# Editing a two-helix minibinder against a Campylobacter fetus helix-turn-helix protein

The target was a helix-turn-helix domain-containing protein from Campylobacter fetus, possibly a single domain of it: MKKLTDKELCKITKIPYGTIASWKRSGGYTKDIYLFFKNLDPDFLIENFGSKTPIAPPSEKELASVIGVSTATLYNWYNGKGHRKKLYNFIAQFTAKEILDICAKEKDSVSDKTLSEISKIPYPTLQGWKRRKDRQVLYKLLKSFTQNELPSFFS

The starting design was a 66-residue minibinder: MTERQKKLKAAITDAIREAQIKVDYLLFVLRGARKSGNTSIAEQAKDLILIVRGAIRDLREAKRRI

Predicted starting complex, target first:
Amino acid sequence: MKKLTDKELCKITKIPYGTIASWKRSGGYTKDIYLFFKNLDPDFLIENFGSKTPIAPPSEKELASVIGVSTATLYNWYNGKGHRKKLYNFIAQFTAKEILDICAKEKDSVSDKTLSEISKIPYPTLQGWKRRKDRQVLYKLLKSFTQNELPSFFS
Amino acid sequence: MTERQKKLKAAITDAIREAQIKVDYLLFVLRGARKSGNTSIAEQAKDLILIVRGAIRDLREAKRRI
Repeated sequence: MKKLTDKELCKITKIPYGTIASWKRSGGYTKDIYLFFKNLDPDFLIENFGSKTPIAPPSEKELASVIGVSTATLYNWYNGKGHRKKLYNFIAQFTAKEILDICAKEKDSVSDKTLSEISKIPYPTLQGWKRRKDRQVLYKLLKSFTQNELPSFFS
Repeated sequence: MTERQKKLKAAITDAIREAQIKVDYLLFVLRGARKSGNTSIAEQAKDLILIVRGAIRDLREAKRRI
């Protein structure tokens, strides 16, 4: 498999060349991101980036706003234990726009029992969310995924 | 607030913005990997997203302490 040049990566992904060059020269996780992109299959990148319009990245504030919690609550989940940490990790996998689009479809894919088993959110906690206005979006988002899709979000 | 504090807060704000951009690009990869059933790439993208979002949280806490 032919390895991408930095120019090819820029052209395919629409990531500015200056940004790619900056990542390459950085340390820590930024270098890891550069190396991750450089090792992706060119055909995979073309399928997923080639026709997409660049969008402004969502802030953590936007994620919190769409979910209906404060940014402080979201950071408390990041630092939390048990299902709170898992909730942060789940939410962190989406953009604010994606959450809105997914929830607008109003899918009801799995039982609350199955959702509790996969997510490790206690069943009584999950039942209580149905009655809390600051948990309605989160509950709806979780219910939008099938039994086959959910485990990859919580692994 | 001093000039040094203002400059430091602005630098942290820029670092947060740059990290958010990394999350956005990684989310494109994550969505594509899940669609194509490439679980290895999806897991790698997810791990990086979680690291970067954690770094954003740490940067915001550092900014608040200034």

In the modelled complex, the binder's first helix lay against a hydrophobic patch formed by target Ile33, Phe36, Phe37, Leu40, Phe44 and Phe49, and against a loop around target Pro57. The second helix shared that patch and also reached target Tyr29, Glu60, Tyr75, Tyr78 and Tyr88.

All structures and binding outcomes here were computed, and none was checked by experiment. Each variant was made from the template, meaning the best design up to that point, and compared with it.

## I21M and L50Y

Binder Ile21, which touched target Pro57, became methionine, and Leu50, beside target Asn89, became tyrosine. Computed binding stayed level, and neither edit was kept.

Tyr50 hydrogen-bonded to the backbone of target Tyr78 and also reached Lys85 and Tyr88, while Met21 had no lasting partner. Losses elsewhere, including a hydrogen bond from binder Arg53, may have offset the gains.

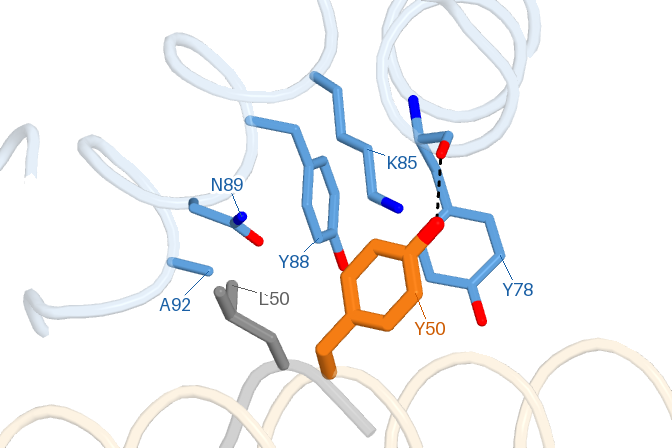
L50Y near target Tyr78, Lys85, Tyr88 and Asn89, with the old side chain gray, the new one orange and target residues blue. Dashes in these pictures mark polar contacts in a single prediction; the text follows the consensus of the predictions, so the two can differ.

## L27S, F28Y and A45V

Binder Leu27 had rested on target Gln93, Phe94 and Thr95, Phe28 on target Phe49 and Ile55, and Ala45 on target Phe36. The predicted effect of editing all three was neutral, so the template stood.

Ser27 gave up the leucine's contacts, Tyr28 added a hydrogen bond to the backbone of target Asn48, and Val45 still met target Phe36. Position 45 apparently had room for a modestly larger nonpolar group.

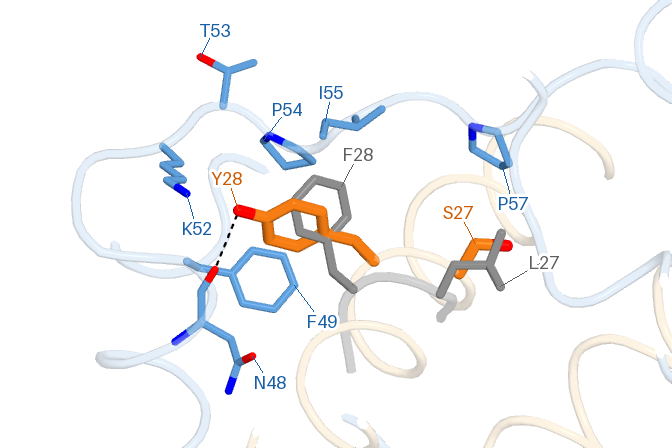
F28Y and L27S with target Asn48, Phe49 and Ile55.

## V29H and G32N

Binder Val29 had sat among target Phe36, Phe37, Leu40, Phe44 and Phe49, while Gly32 only grazed target Phe44 and Asn48. The calculation strongly disfavored the pair of edits, which was dropped.

No reliable bound arrangement emerged, so new contacts could not be read. A larger, more polar histidine probably fitted the oily pocket poorly, although Asn32 could also have crowded the interface.

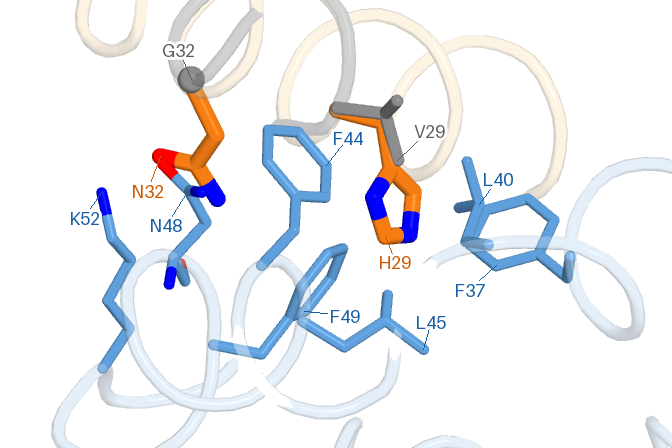
V29H and G32N laid onto the template's pose, near target Phe37, Phe44, Asn48 and Phe49.

## A19D and I41V

Binder Ala19 had been in marginal contact with target Tyr29, and Ile41 had leaned on target Phe36 and Leu40. Computed binding went up, and this variant became the template.

Asp19 lay against target Tyr29 and hydrogen-bonded to it, a natural pairing for a carboxylate and a phenol. Val41 kept the old contacts and added target Phe44, perhaps because a shorter side chain let the helix settle closer. Either edit could have supplied the gain.

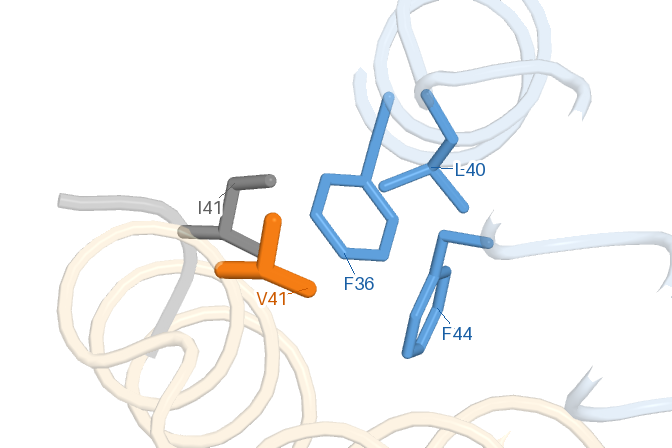
I41V with target Phe36, Leu40 and Phe44.

## D19A and K22Q

Binder Asp19, the partner of target Tyr29, returned to alanine, while Lys22, lying along target Trp23, Thr30 and Ile33, became glutamine. The predicted effect was negative, and both edits were discarded.

Gln22 stayed on target Trp23 and Ile33 and hydrogen-bonded to Thr30, but Ala19 let go of the tyrosine. That lost bond was a plausible cause, as was the removal of the lysine's charge.

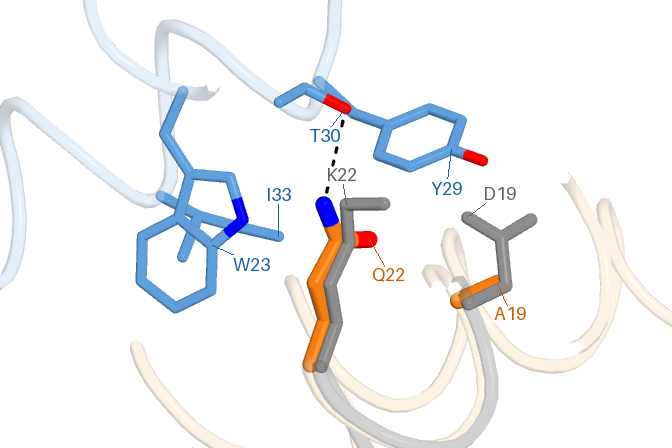
K22Q and D19A with target Trp23, Tyr29, Thr30 and Ile33.

## K22A, A33E and E43D

Binder Lys22 had touched target Trp23, Thr30 and Ile33, Ala33 had faced target Phe44, and Glu43 had hydrogen-bonded to target Ser155. Computed binding went down sharply, leaving the template in place.

Ala22 no longer reached target Thr30, and the shorter Asp43 lost its bond. Glu33 placed a charge against the ring of target Phe44, probably at a cost in shed water. Any of the three could have contributed.

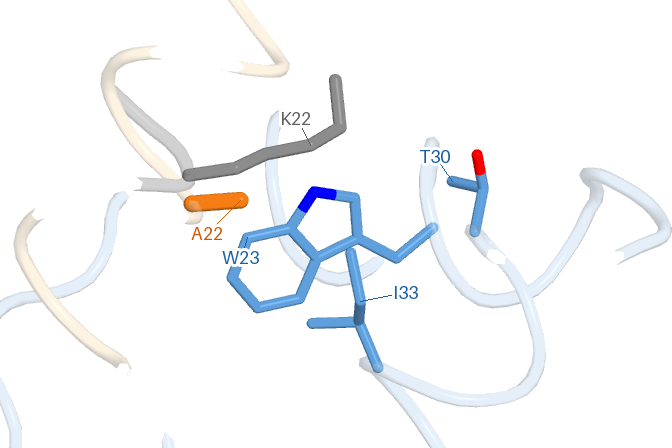
K22A with target Trp23, Thr30 and Ile33.

## A45K

Lysine replaced binder Ala45, whose methyl group had rested on target Phe36. This single edit was computed to be highly unfavorable and was rejected.

The variant could not be placed on the target with confidence. Most likely, a long, charged side chain found neither space nor a polar partner against the hydrophobic patch.

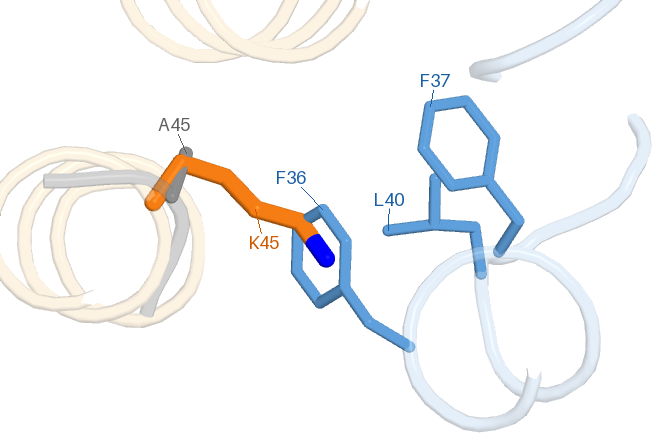
A45K laid onto the template's pose, near target Phe36, Phe37 and Leu40.

## L26M and A33L

Binder Leu26 had contacted target Ile33 and Phe36, and Ala33 target Phe44. The calculation neither favored nor disfavored the edits, and the template was retained.

Met26 added target Phe37 and Leu33 stayed on target Phe44, while binder Phe28 and Val29 shed some contacts. Both replacements were nonpolar, which probably explained the tolerance.

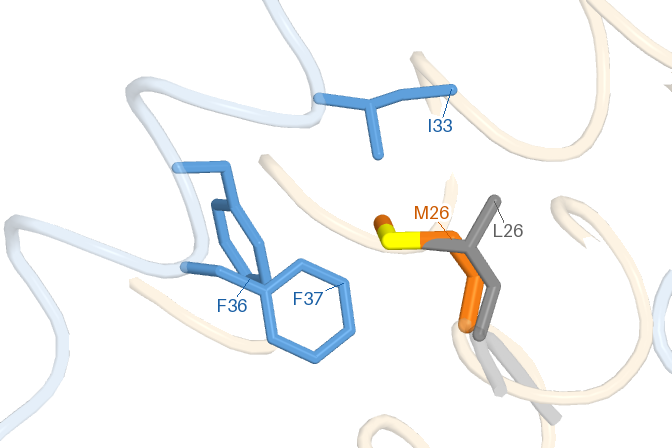
L26M with target Ile33, Phe36 and Phe37.

## K22L, F28I and V29T

Binder Lys22 had lain along target Trp23, Thr30 and Ile33, Phe28 had spanned target Asn48, Phe49 and Lys52 through Pro54, and Val29 had filled the hydrophobic pocket. The combination was disfavored by the calculation and set aside.

Leu22 traded target Thr30 for Tyr29, Ile28 kept only target Phe49 and Pro54, and Thr29 lost target Phe37, Leu40 and Phe49. Threonine resembles valine in shape but brings a hydroxyl that is costly to bury, making it a reasonable though unproven suspect.

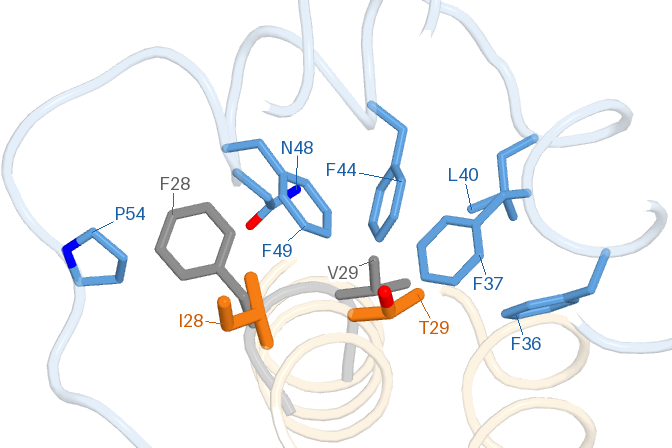
V29T and F28I with target Phe36, Phe37, Phe44, Phe49 and Pro54.

## F28W

Tryptophan replaced binder Phe28, which had covered target Asn48, Phe49 and the loop through Pro54. Computed binding was essentially unchanged, and the edit was not adopted.

Trp28 kept most of those contacts and hydrogen-bonded to the backbone of target Asn48. The loop seemed to accommodate a larger ring without rewarding it.

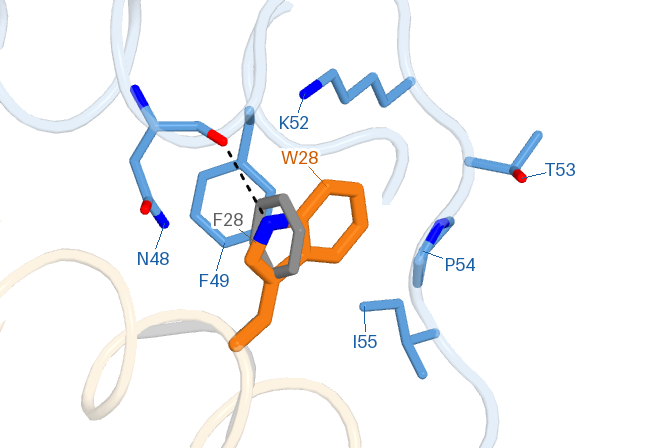
F28W with target Asn48, Phe49, Lys52, Thr53 and Pro54.

## R57V

Binder Arg57 had stretched across target Glu60, Leu74, Tyr75 and Tyr88 and hydrogen-bonded to the backbone of target Thr71. With valine there, the predicted effect was neutral, so arginine stayed.

Val57 nestled among target Tyr75, Tyr78 and Tyr88. Nonpolar contact with these rings apparently served as well as the arginine's charge and hydrogen bond.

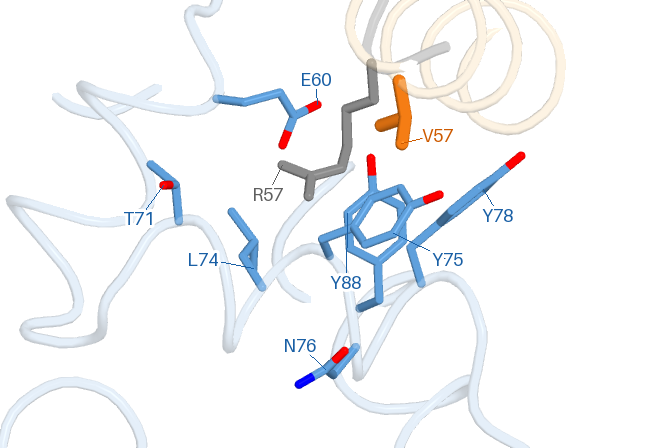
R57V with target Glu60, Thr71, Tyr75, Tyr78 and Tyr88.

## E43L and A45W

Binder Glu43 had bonded to target Ser155, and Ala45 had abutted target Phe36. Replacing them had a strongly negative predicted effect, and the variant was dropped.

Leu43 found no stable partner. Trp45 reached target Phe36, Phe37 and Leu40, but binder Leu26 and Val29 both lost hold of target Phe36. The bulky ring may have wedged its neighbours off the patch, though the missing hydrogen bond could also have mattered.

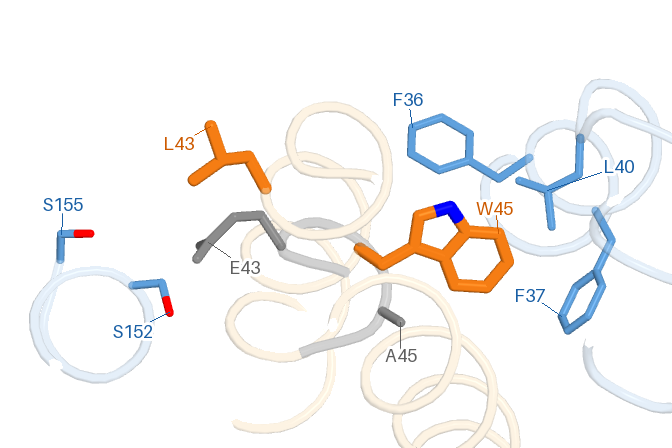
A45W and E43L with target Phe36, Phe37, Leu40 and Ser155.

## F28L and G54Q

Binder Phe28, on target Asn48, Phe49 and the adjoining loop, became leucine, and Gly54, which only brushed target Tyr78 and Tyr88, became glutamine. Computed binding hardly moved, and neither edit was retained.

Leu28 held just target Phe49 and Pro54, while Gln54 settled against target Tyr78. Either the changes balanced or neither mattered much.

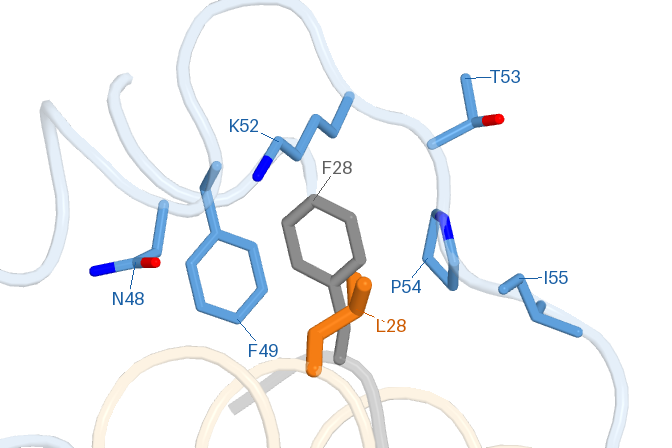
F28L with target Asn48, Phe49 and Pro54.

## R31T and A33L

Binder Arg31 had formed a salt bridge with target Glu98, and Ala33 had touched target Phe44. The variant was computed to be about equal to the template, which remained.

Thr31 hydrogen-bonded to target Glu98, and Leu33 again met target Phe44. The salt bridge thus appeared replaceable by an uncharged bond, at least alongside Leu33.

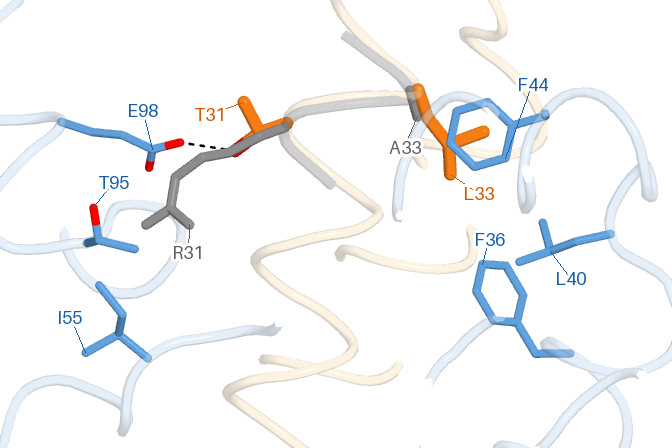
R31T and A33L with target Phe44 and Glu98.

## F28W and V41L

Two binder residues were enlarged: Phe28, against target Asn48, Phe49 and the loop, and Val41, against target Phe36, Leu40 and Phe44. The calculation showed no clear preference, and the template stood.

Trp28 touched target Phe49 and Lys52, and Leu41 kept the valine's partners. Binder Ala33 and Ala45 lost their contacts, hinting that extra bulk merely redistributed the packing.

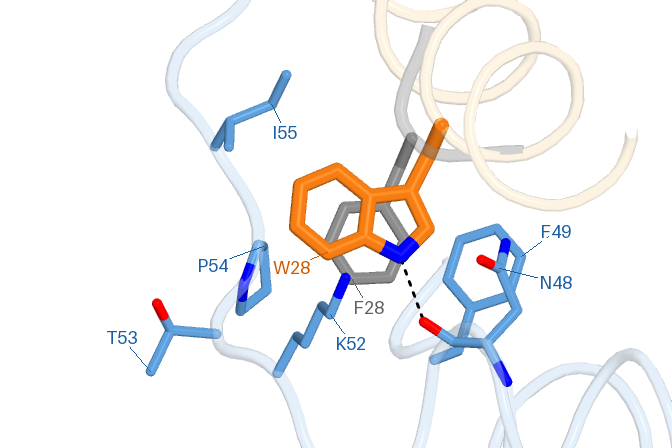
F28W with target Asn48, Phe49 and Lys52.

## F28I, L48F and R57L

Binder Phe28 had covered target Asn48, Phe49 and the loop, Leu48 had touched target Ile33 and Phe36, and Arg57 had reached target Glu60, Thr71, Leu74, Tyr75 and Tyr88. Computed binding went up by a large margin, and all three edits entered the template.

Ile28 met target Asn48, Phe49 and Pro54. Phe48 spread over target Asp32, Ile33 and Phe36, and Leu57 sat against target Glu60, Tyr75, Tyr78 and Tyr88. A broader ring at 48 and a nonpolar side chain longer than valine at 57 may have buried more hydrophobic surface, but no edit was tested alone.

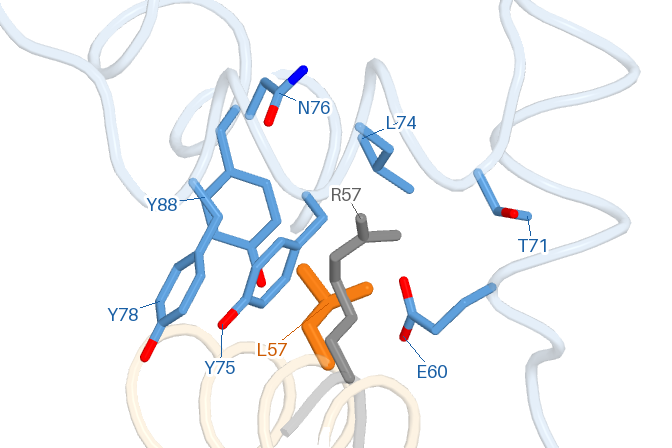
R57L with target Glu60, Tyr75, Tyr78 and Tyr88.

## D24Y

Tyrosine replaced binder Asp24, which had lain against target Pro54, Pro57 and Pro58. The predicted effect was positive, and the edit was carried forward.

Tyr24 only skimmed target Thr53, Pro54 and Pro58, so its contacts did not explain the gain. Removing a charge from beside the prolines may have helped, and elsewhere binder Arg60 regained contact with target Glu60.

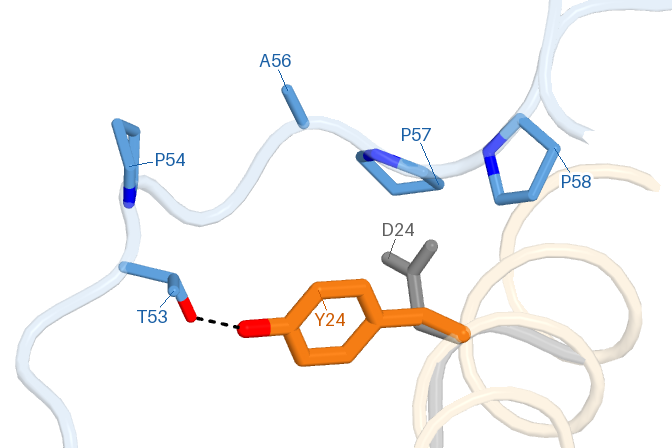
D24Y with target Thr53, Pro54, Pro57 and Pro58.

## L26K and A45G

Binder Leu26 had pressed against target Ile33, Phe36 and Phe37, and Ala45 against target Phe36. These edits were heavily disfavored by the calculation and were not kept.

Lys26 lost target Phe37, Gly45 made no lasting contact, and binder Phe48 came away from target Asp32 and Phe36. The likely costs were a charge on the oily patch and a glycine that left a gap and loosened the helix.

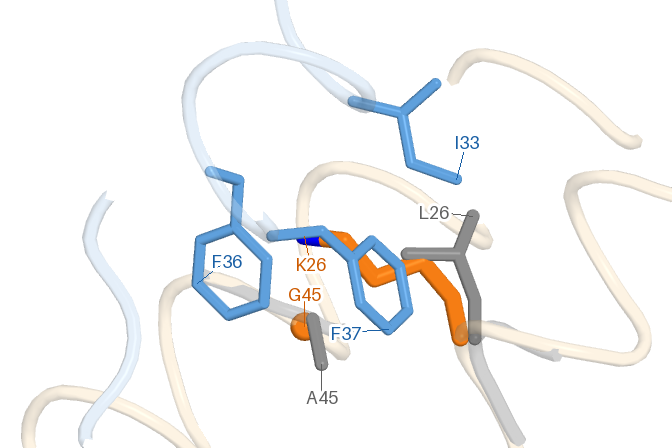
L26K and A45G with target Ile33, Phe36 and Phe37.

## Q20S and Y25W

Binder Gln20 had touched target Pro57 and hydrogen-bonded to target Glu60 and the Pro58 backbone, while Tyr25 had met target Ile15, Trp23 and Phe37. Computed binding held steady, and so did the template.

Ser20 lost those bonds, whereas Trp25 extended to target Pro16, Thr19 and Phe49. Wider packing may have compensated for the polar losses.

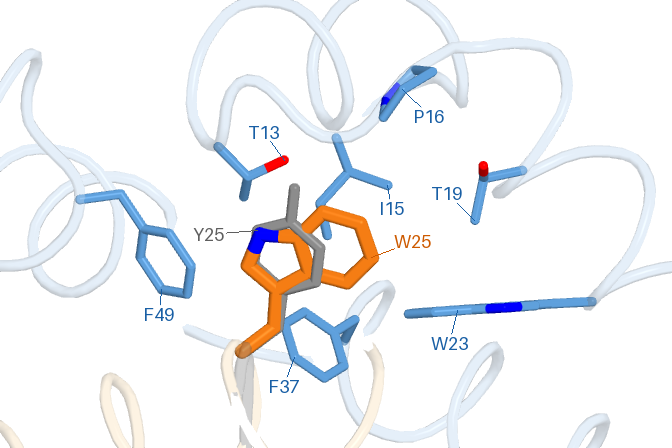
Y25W with target Ile15, Pro16, Trp23, Phe37 and Phe49.

## The resulting design and what the target wants

The best design carried A19D, D24Y, F28I, I41V, L48F and R57L. The calculation strongly favored it over the start, and its interface was predicted with confidence.

Its sequence was: MTERQKKLKAAITDAIREDQIKVYYLLIVLRGARKSGNTSVAEQAKDFILIVRGAILDLREAKRRI

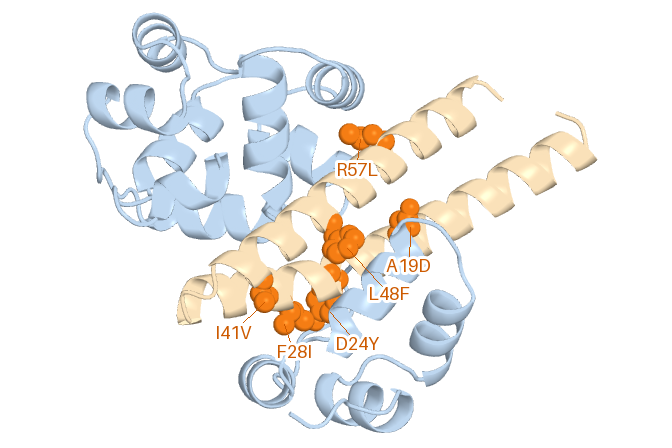
The whole final complex, with the target pale blue, the binder pale orange and side chains that differ from the start as orange spheres.

Above all, the predictions favored a close nonpolar fit to the patch around target Phe36, supplied by binder Leu26, Val29, Val41, Ala45 and Phe48. Position 45 suited a small side chain such as alanine or valine. Lysine alone there sharply lowered computed binding, as did variants containing tryptophan or glycine. Polar or charged replacements at binder positions 26, 29 and 33 appeared only in disfavored variants, though always with other edits.

Around that core, the favored combinations placed binder Leu57 among target Tyr75, Tyr78 and Tyr88, and a hydrogen-bond acceptor, binder Asp19, beside target Tyr29. Facing the target's proline-rich loop, tyrosine was preferred to aspartate at position 24. Binder Arg53 kept its salt bridge with target Glu60 but was never edited. Every variant that replaced binder Lys22 or Glu43 was disfavored, so keeping them is the cautious reading, although neither was changed alone.

Binder position 28 accepted a range of aromatic and aliphatic side chains, and larger rings at 25 and 50 added contacts without a predicted gain in the combinations tried. Overall, the predictions favored matching side-chain size to the available space and keeping charge and excess bulk off the center of the hydrophobic patch.